# Shaping a minibinder for universal stress protein E

The starting design is an 88-residue minibinder modelled against universal stress protein E from Enterobacterales.

Target: MAMYQNMLVVIDPNQDDQPALRRAVYLHQRIGGKIKAFLPIYDFSYEMTTLLSPDERTAMRQGVISQRTAWIHEQAKYYLNAGVPIEIKVVWHNRPFEAIIQEVISGGHDLVLKMAHQHDRLEAGDFYANGLASVTQMPKPGVDGERPVVAGRRQGAGGGESRQ

Starting design: MKRRVIIYESDLEEKTVEFLKEIKKLNLENFSEEDLKEFGEKLKKIFSKKEKIILKYEKSPSGIPALIILIKNEKGEIILKAIIFLEN

In silico complex, binder last:
């Protein structure tokens, strides 16, 4: 079976420029495949308000999902017009990593593309908290050729420092 | 039902295809320390000599293997992060 034919691109909600999507399109042009542009969103204040009925809350969620879907479509419009097979999916989910894993499983994705941020905590340990293997985080830059076996540290998501 | 899931974070456009081709060749189910060293040497051919390559291979308590790849520039900035694992 050909690999990398079912790509999941995690959209960054905080900026219009989407390098991960650009990378997926680059790969599509070279090796083929289809792309799902995926954005899990959640607004805690909307979920905790007592001012809205359940029906009003549902309608508000659908409106936000529709707005974000249109926004992603705008970021992808030239790729779509060029015939790149991009599906857009926005889901309401309070745990972004869990949403990504659930989407990988349900959508059968074999490649996930996401922006590289020094503060991102998308690690194997996070995936093993949702059914994947544990891993030791690498905290020090520039350690040349060293395999990361950290004596006295436990495997898991709790071994690293998180920054915003 | 086993499939390879790769989480890839990089902006190195011209190296992505070569990198993914080498990942395709791996057998993570029987991945030895020698295989890890050999793979690291292949990555050195793809990336410049000035870039630092950090590899880690682990199995979960349930036996699911994962390979973590971290590549840093001379300043210690992450330019590529990949996590490759098999999902049952």
């Amino acid at each position: 079976m050909a690999m990398y034919q079912n790509m999941l691109v995690v959209i960054d909600p905080n900026q219009d420029d989407q390098p991960a999507l650009r990378r997926a399109v680059y790969l599509h042009q070279r090796i083929g495949g289809k792309i799902k542009a995926f954005l899990p969103i959640y607004d805690f204040s909307y979920e905790m308000t007592t001012l809205l009925s359940p029906d009003e809350r549902t309608a508000m969620r659908q409106g936000v999902i529709s707005q974000r879907t249109a926004w992603i479509h705008e970021q992808a419009k030239y790729y779509l017009n060029a015939g790149v097979p991009i599906e857009i999916k926005v889901v309401w989910h309070n745990r972004p990593f869990e949403a990504i894993i659930q989407e990988v499983i349900s959508g059968g994705h074999d490649l996930v593309l996401k922006m590289a941020h020094q503060h991102d905590r998308l690690e194997a340990g996070d995936f093993y908290a949702n059914g994947l293997a544990s891993v030791t985080q690498m905290p020090k830059p520039g350690v040349d050729g060293e395999r990361p076996v950290v004596a006295g540290r436990r495997q898991g998501a709790g071994g690293g420092e998180s920054r915003q | 039902m086993k499939r390879r899931v790769i989480i890839y974070e990089s902006d190195l456009e011209e190296k992505t295809v070569e990198f993914l081709k080498e990942i395709k060749k791996l057998n993570l189910e029987n991945f030895s320390e020698e295989d890890l060293k050999e793979f690291g040497e292949k990555l050195k051919k793809i990336f410049s000599k000035k870039e630092k390559i950090i590899l880690k291979y682990e199995k979960s308590p349930s036996g699911i293997p994962a390979l973590i790849i971290l590549i840093k520039n001379e300043k210690g900035e992450i330019i590529l992060k990949a996590i490759i694992f098999l999902e049952n």

The binder's first strand hydrogen-bonds to the backbone of target Val112. Its first helix lies against target Arg23, Leu27 and Arg30, while its other strands cover target Ala124, Phe127 and Tyr128. All structures and effects on binding here are computed, not measured.

## 1. What do R4V and L70E do?

Prediction: Affinity increases greatly over the starting design, making this the current lead. In strand 1, Arg4 only grazes target Asp110. Valine, which favors strands, meets target Tyr4 and Leu111 and forms backbone hydrogen bonds with Asp110 and Val112. Position 70, in strand 3, makes no lasting contact either way, though neither mutation is tested alone.

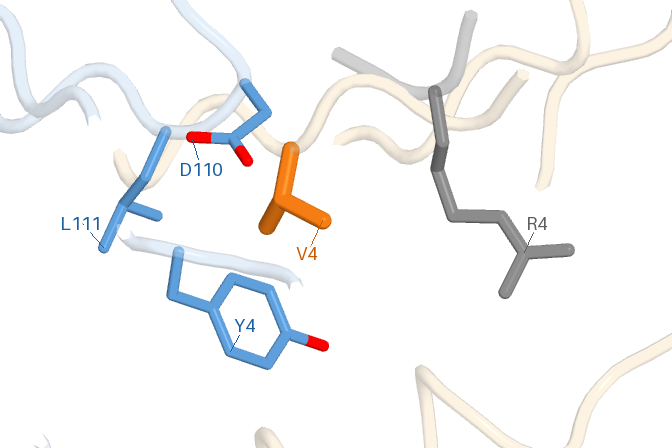
R4V near target Tyr4, Asp110 and Leu111, with the old side chain gray, the new orange and target residues blue. These views use one predicted model apiece and draw its polar contacts as dashes; only those that persist from model to model count as bonds in the text.

## 2. How do L20V, K56D and I78Q fare?

Prediction: Binding is reduced. Leu20, in helix 1, touches target Tyr4, Leu27 and Leu111, whereas the shorter valine keeps only Leu27, suggesting that reach matters. Asp56 in strand 2 and Gln78 in a loop add little contact.

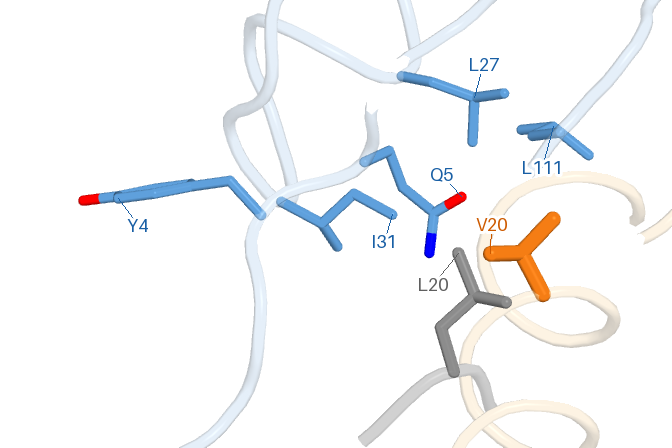
L20V beside target Tyr4, Leu27 and Leu111.

## 3. What follows from K24M?

Prediction: The design binds more weakly. Lys24, in helix 1, touches target Met3 and hydrogen-bonds through the backbone to Tyr4. Methionine lies against target Met1, Met3 and Tyr4 without that bond, and binder Ile7 loses its backbone bond to target Ala116. Extra nonpolar contact apparently fails to compensate.

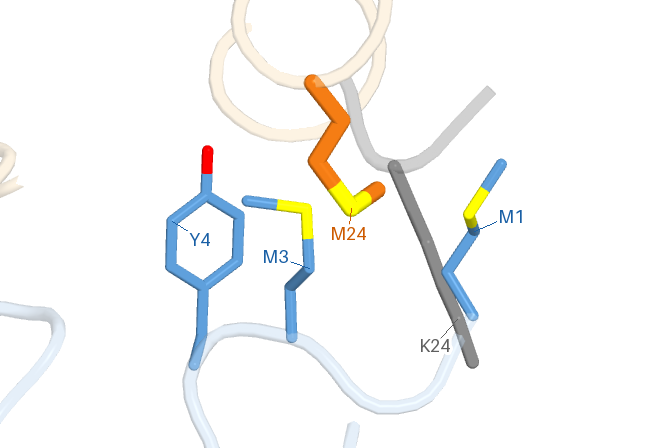
K24M with target Met1, Met3 and Tyr4.

## 4. What about V4Y and S60V?

Prediction: The pair strongly destabilizes the complex, leaving no reliable placement for the binder. Tyrosine may crowd the strand pairing at position 4, or valine may fit poorly where Ser60, in strand 2, meets target Tyr128.

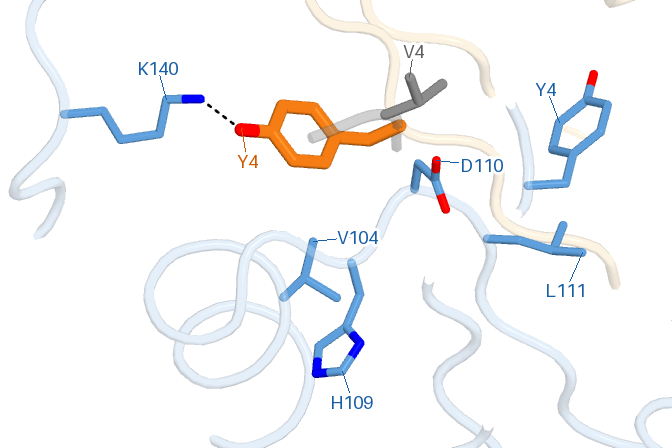
V4Y near target Tyr4, Asp110 and Leu111.

## 5. How do V4I, Y8M and E70L compare?

Prediction: Affinity decreases. Ile4 moves to target Val104, and binder Val5 takes over the backbone bond to target Val112. Further along strand 1, Met8 keeps Tyr8's contact with target Ala116 but trades Met115 for Leu122. Leu70 stays off the interface. These contacts offer no clear explanation.

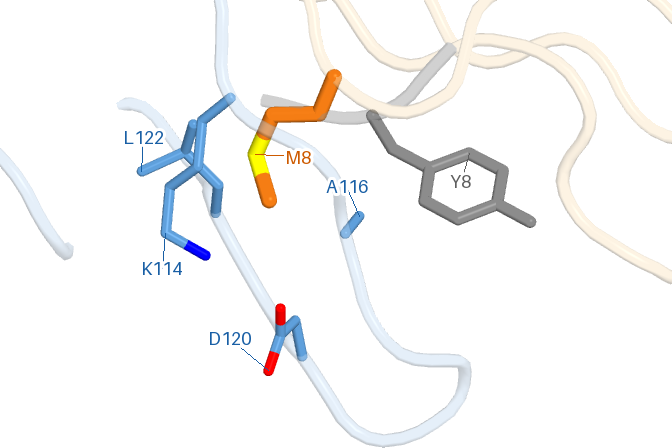
Y8M, overlaid near target Lys114, Ala116 and Leu122.

## 6. What comes of Y8Q, T16I and I83L?

Prediction: Binding is improved, and this becomes the current lead. Gln8 only brushes target Lys114 and Met115. In helix 1, Ile16 meets target Arg23 and Tyr26, where threonine touched Leu27. In strand 4, Leu83 trades target Ala124 for Phe127. Nonpolar contact with aromatic rings may help, as may a new hydrogen bond from binder Glu58 to target Tyr128, but no single mutation can be credited.

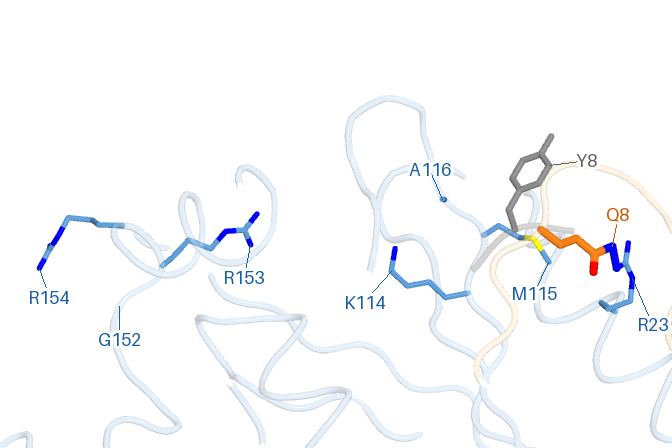
Y8Q near target Lys114, Met115 and Ala116.

## 7. What does F85M do?

Prediction: It destabilizes the complex. Phe85, in strand 4, rests against target Ala124, Phe127 and Tyr128. Methionine keeps the aromatic neighbors and exchanges Ala124 for Leu132. A flat, rigid ring probably fits this patch better than a flexible chain.

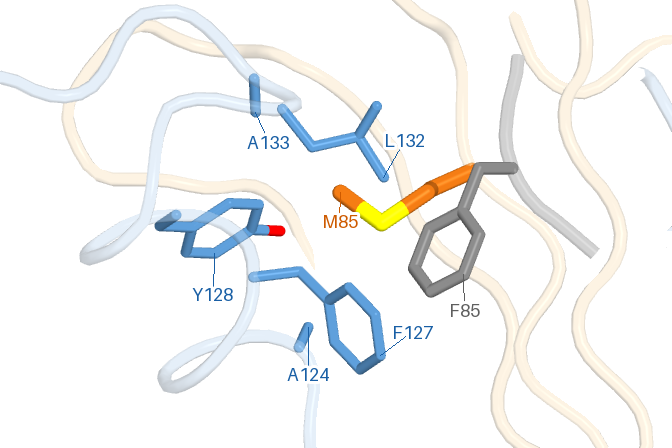
F85M among target Ala124, Phe127, Tyr128 and Leu132.

## 8. How do R3Q, V17N and L83K fare?

Prediction: Affinity decreases sharply, and no dependable binding arrangement emerges. In the current lead, Arg3 in strand 1 bonds to the backbone of target His109, Val17 in helix 1 touches target Arg30, and Leu83 meets target Glu123 and Phe127. Making the last two polar could spoil their packing, though the effects cannot be separated.

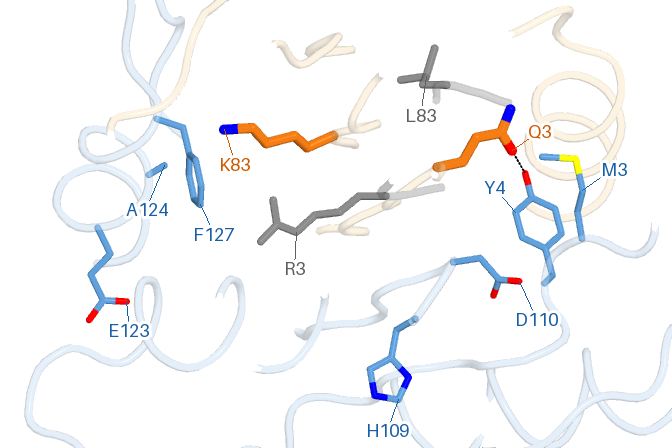
R3Q and L83K with target His109, Glu123 and Phe127.

## 9. What happens with S60I?

Prediction: The design binds far more weakly. Isoleucine touches target Tyr128 as serine does, but the binder moves, losing Glu58's hydrogen bond to that tyrosine and Phe85's contact with target Ala124. Together with the design carrying S60V, this suggests branched side chains fit poorly here.

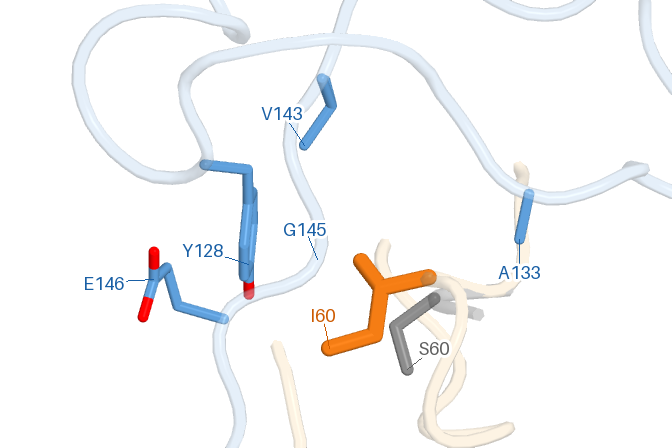
S60I, overlaid beside target Tyr128 and Ala133.

## 10. What about Q8I, D11Y and I23Y?

Prediction: Binding is greatly reduced. Ile8 touches target Ala116, and Tyr23 in helix 1 gains a hydrogen bond to target Tyr4. However, replacing the loop residue Asp11 removes a salt bridge to target Arg23, and binder Val4 loses its backbone bond to target Asp110. Either loss may contribute.

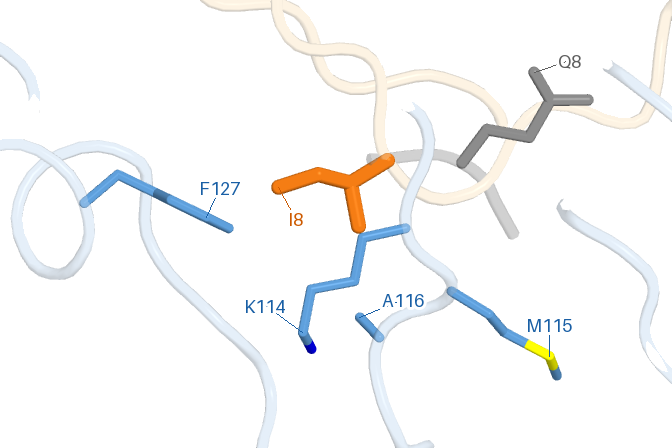
Q8I, overlaid near target Lys114, Met115 and Ala116.

## 11. What follows from E87I?

Prediction: The design binds more tightly and becomes the current lead. Glu87, in strand 4, has no persistent partner, while isoleucine reaches target Leu132, plausibly extending the hydrophobic interface. Strand 1 also slides, with Val5 replacing Val4 opposite target Asp110, so the gain may not be purely local.

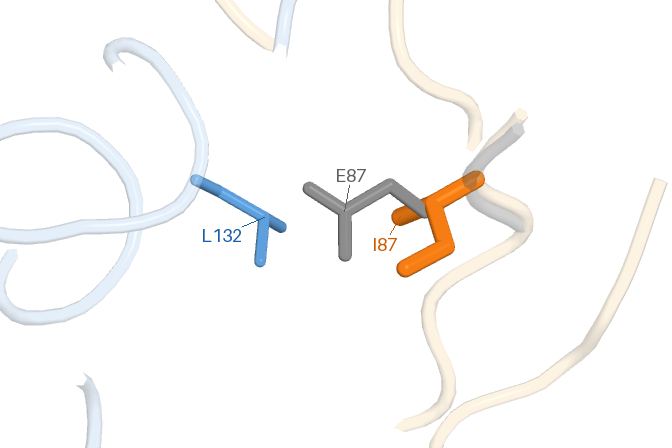
E87I beside target Leu132.

## 12. What does Q8F do?

Prediction: Affinity decreases steeply. In the current lead, Gln8 nestles among target Lys114, Ala116, Arg121 and Leu122, hydrogen-bonding to the Leu122 backbone. Phenylalanine makes only a backbone bond to Ala116, and binder Glu9 loses its pairing with target Lys114. The site seems to prefer a slender, polar side chain.

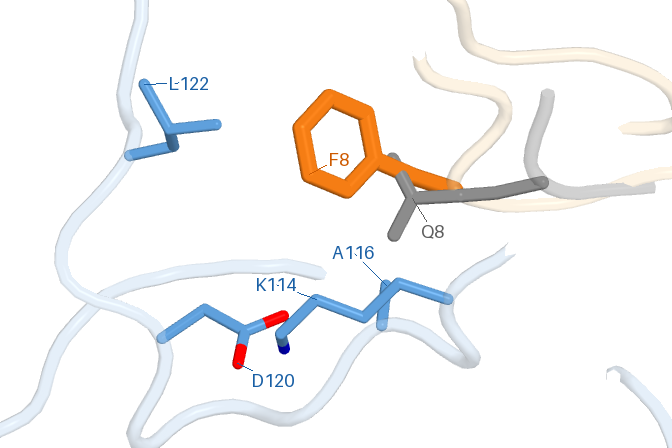
Q8F, overlaid among target Lys114, Ala116 and Leu122.

## 13. How do I6H and K81R compare?

Prediction: They strongly destabilize the complex, and the binder docks differently. In strand 1, the more polar histidine loses Ile6's contacts with target Val112 and Phe127. In strand 4, Arg81 bonds to the backbone of target Asp120 but lacks Lys81's salt bridge to target Glu123. Either change could be responsible.

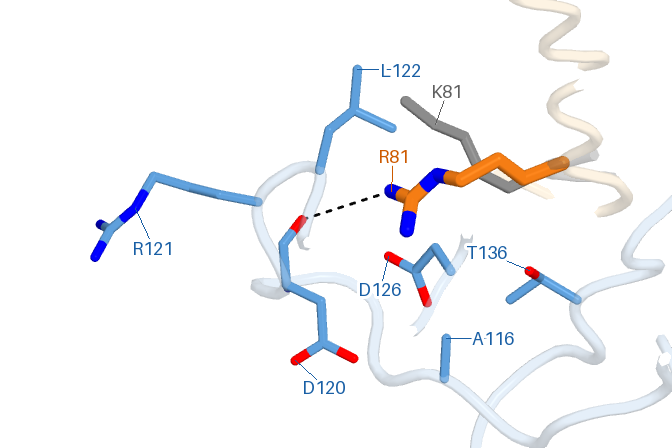
K81R, overlaid near target Asp120, Arg121 and Leu122.

## 14. What comes of I6F, L20Y and E58I?

Prediction: Binding is drastically reduced, and the binder's position becomes uncertain. Aromatic rings may overfill the hydrophobic sites that Ile6 and Leu20 occupy, while isoleucine in strand 2 cannot reproduce Glu58's hydrogen bond to target Tyr128.

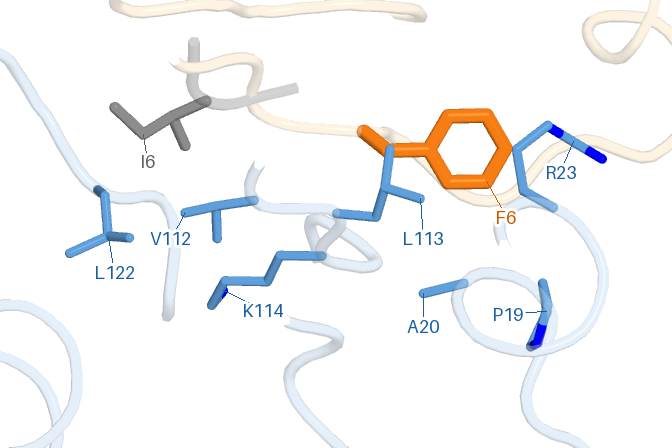
I6F, laid onto the earlier pose near target Val112, Leu113 and Lys114.

## 15. What happens with E9Q and E58V?

Prediction: The design binds much more weakly. In strand 1, neutral Gln9 loses Glu9's salt bridge to target Arg23 and its backbone bond to target Lys114. Val58 still touches target Tyr128 but without the hydrogen bond. Both polar losses are plausible causes.

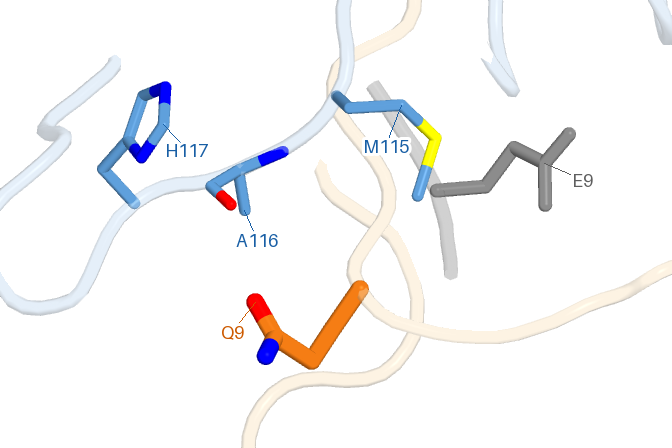
E9Q, overlaid near target Met115, Ala116 and His117.

## What does this target want?

Design 11 is the best overall, carrying R4V, Y8Q, T16I, L70E, I83L and E87I. Its interface is confidently modelled, and its predicted affinity far exceeds that of the starting design.

Final design: MKRVVIIQESDLEEKIVEFLKEIKKLNLENFSEEDLKEFGEKLKKIFSKKEKIILKYEKSPSGIPALIIEIKNEKGEIILKALIFLIN

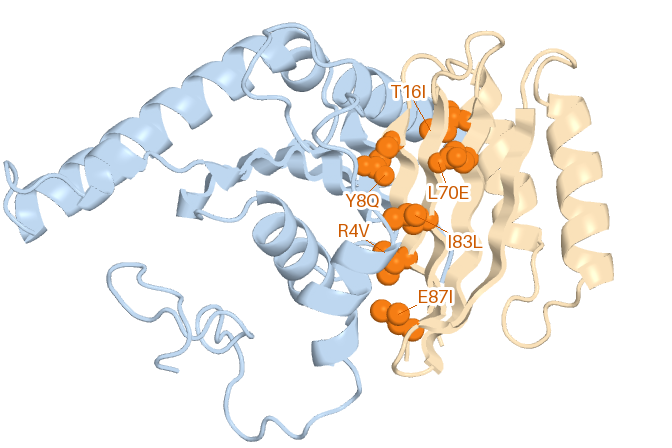
The final complex, with the target pale blue, the binder pale orange and mutated side chains as orange spheres.

The predictions favor a binder strand paired with target Asp110, Val112 and Lys114, with aliphatic residues at binder positions 4 to 7, followed by polar Gln8 and an acidic Glu9 facing target Arg23. On the helix, they favor nonpolar Ile16, Val17 and Leu20 across target Tyr26, Leu27 and Leu111, with Lys24 retained.

Binder Leu83, aromatic Phe85 and Ile87 cover the hydrophobic patch around target Phe127 and Leu132. At its rim, the favored design pairs binder Lys81 with target Glu123 and places hydrogen-bonding Glu58 and small Ser60 beside target Tyr128.

The predictions argue against branching at binder position 60, phenylalanine at 8 and methionine at 24 or 85. Less certainly, since these mutations come in groups, they disfavor rings at 4, 6 or 20 and the removal of salt bridges.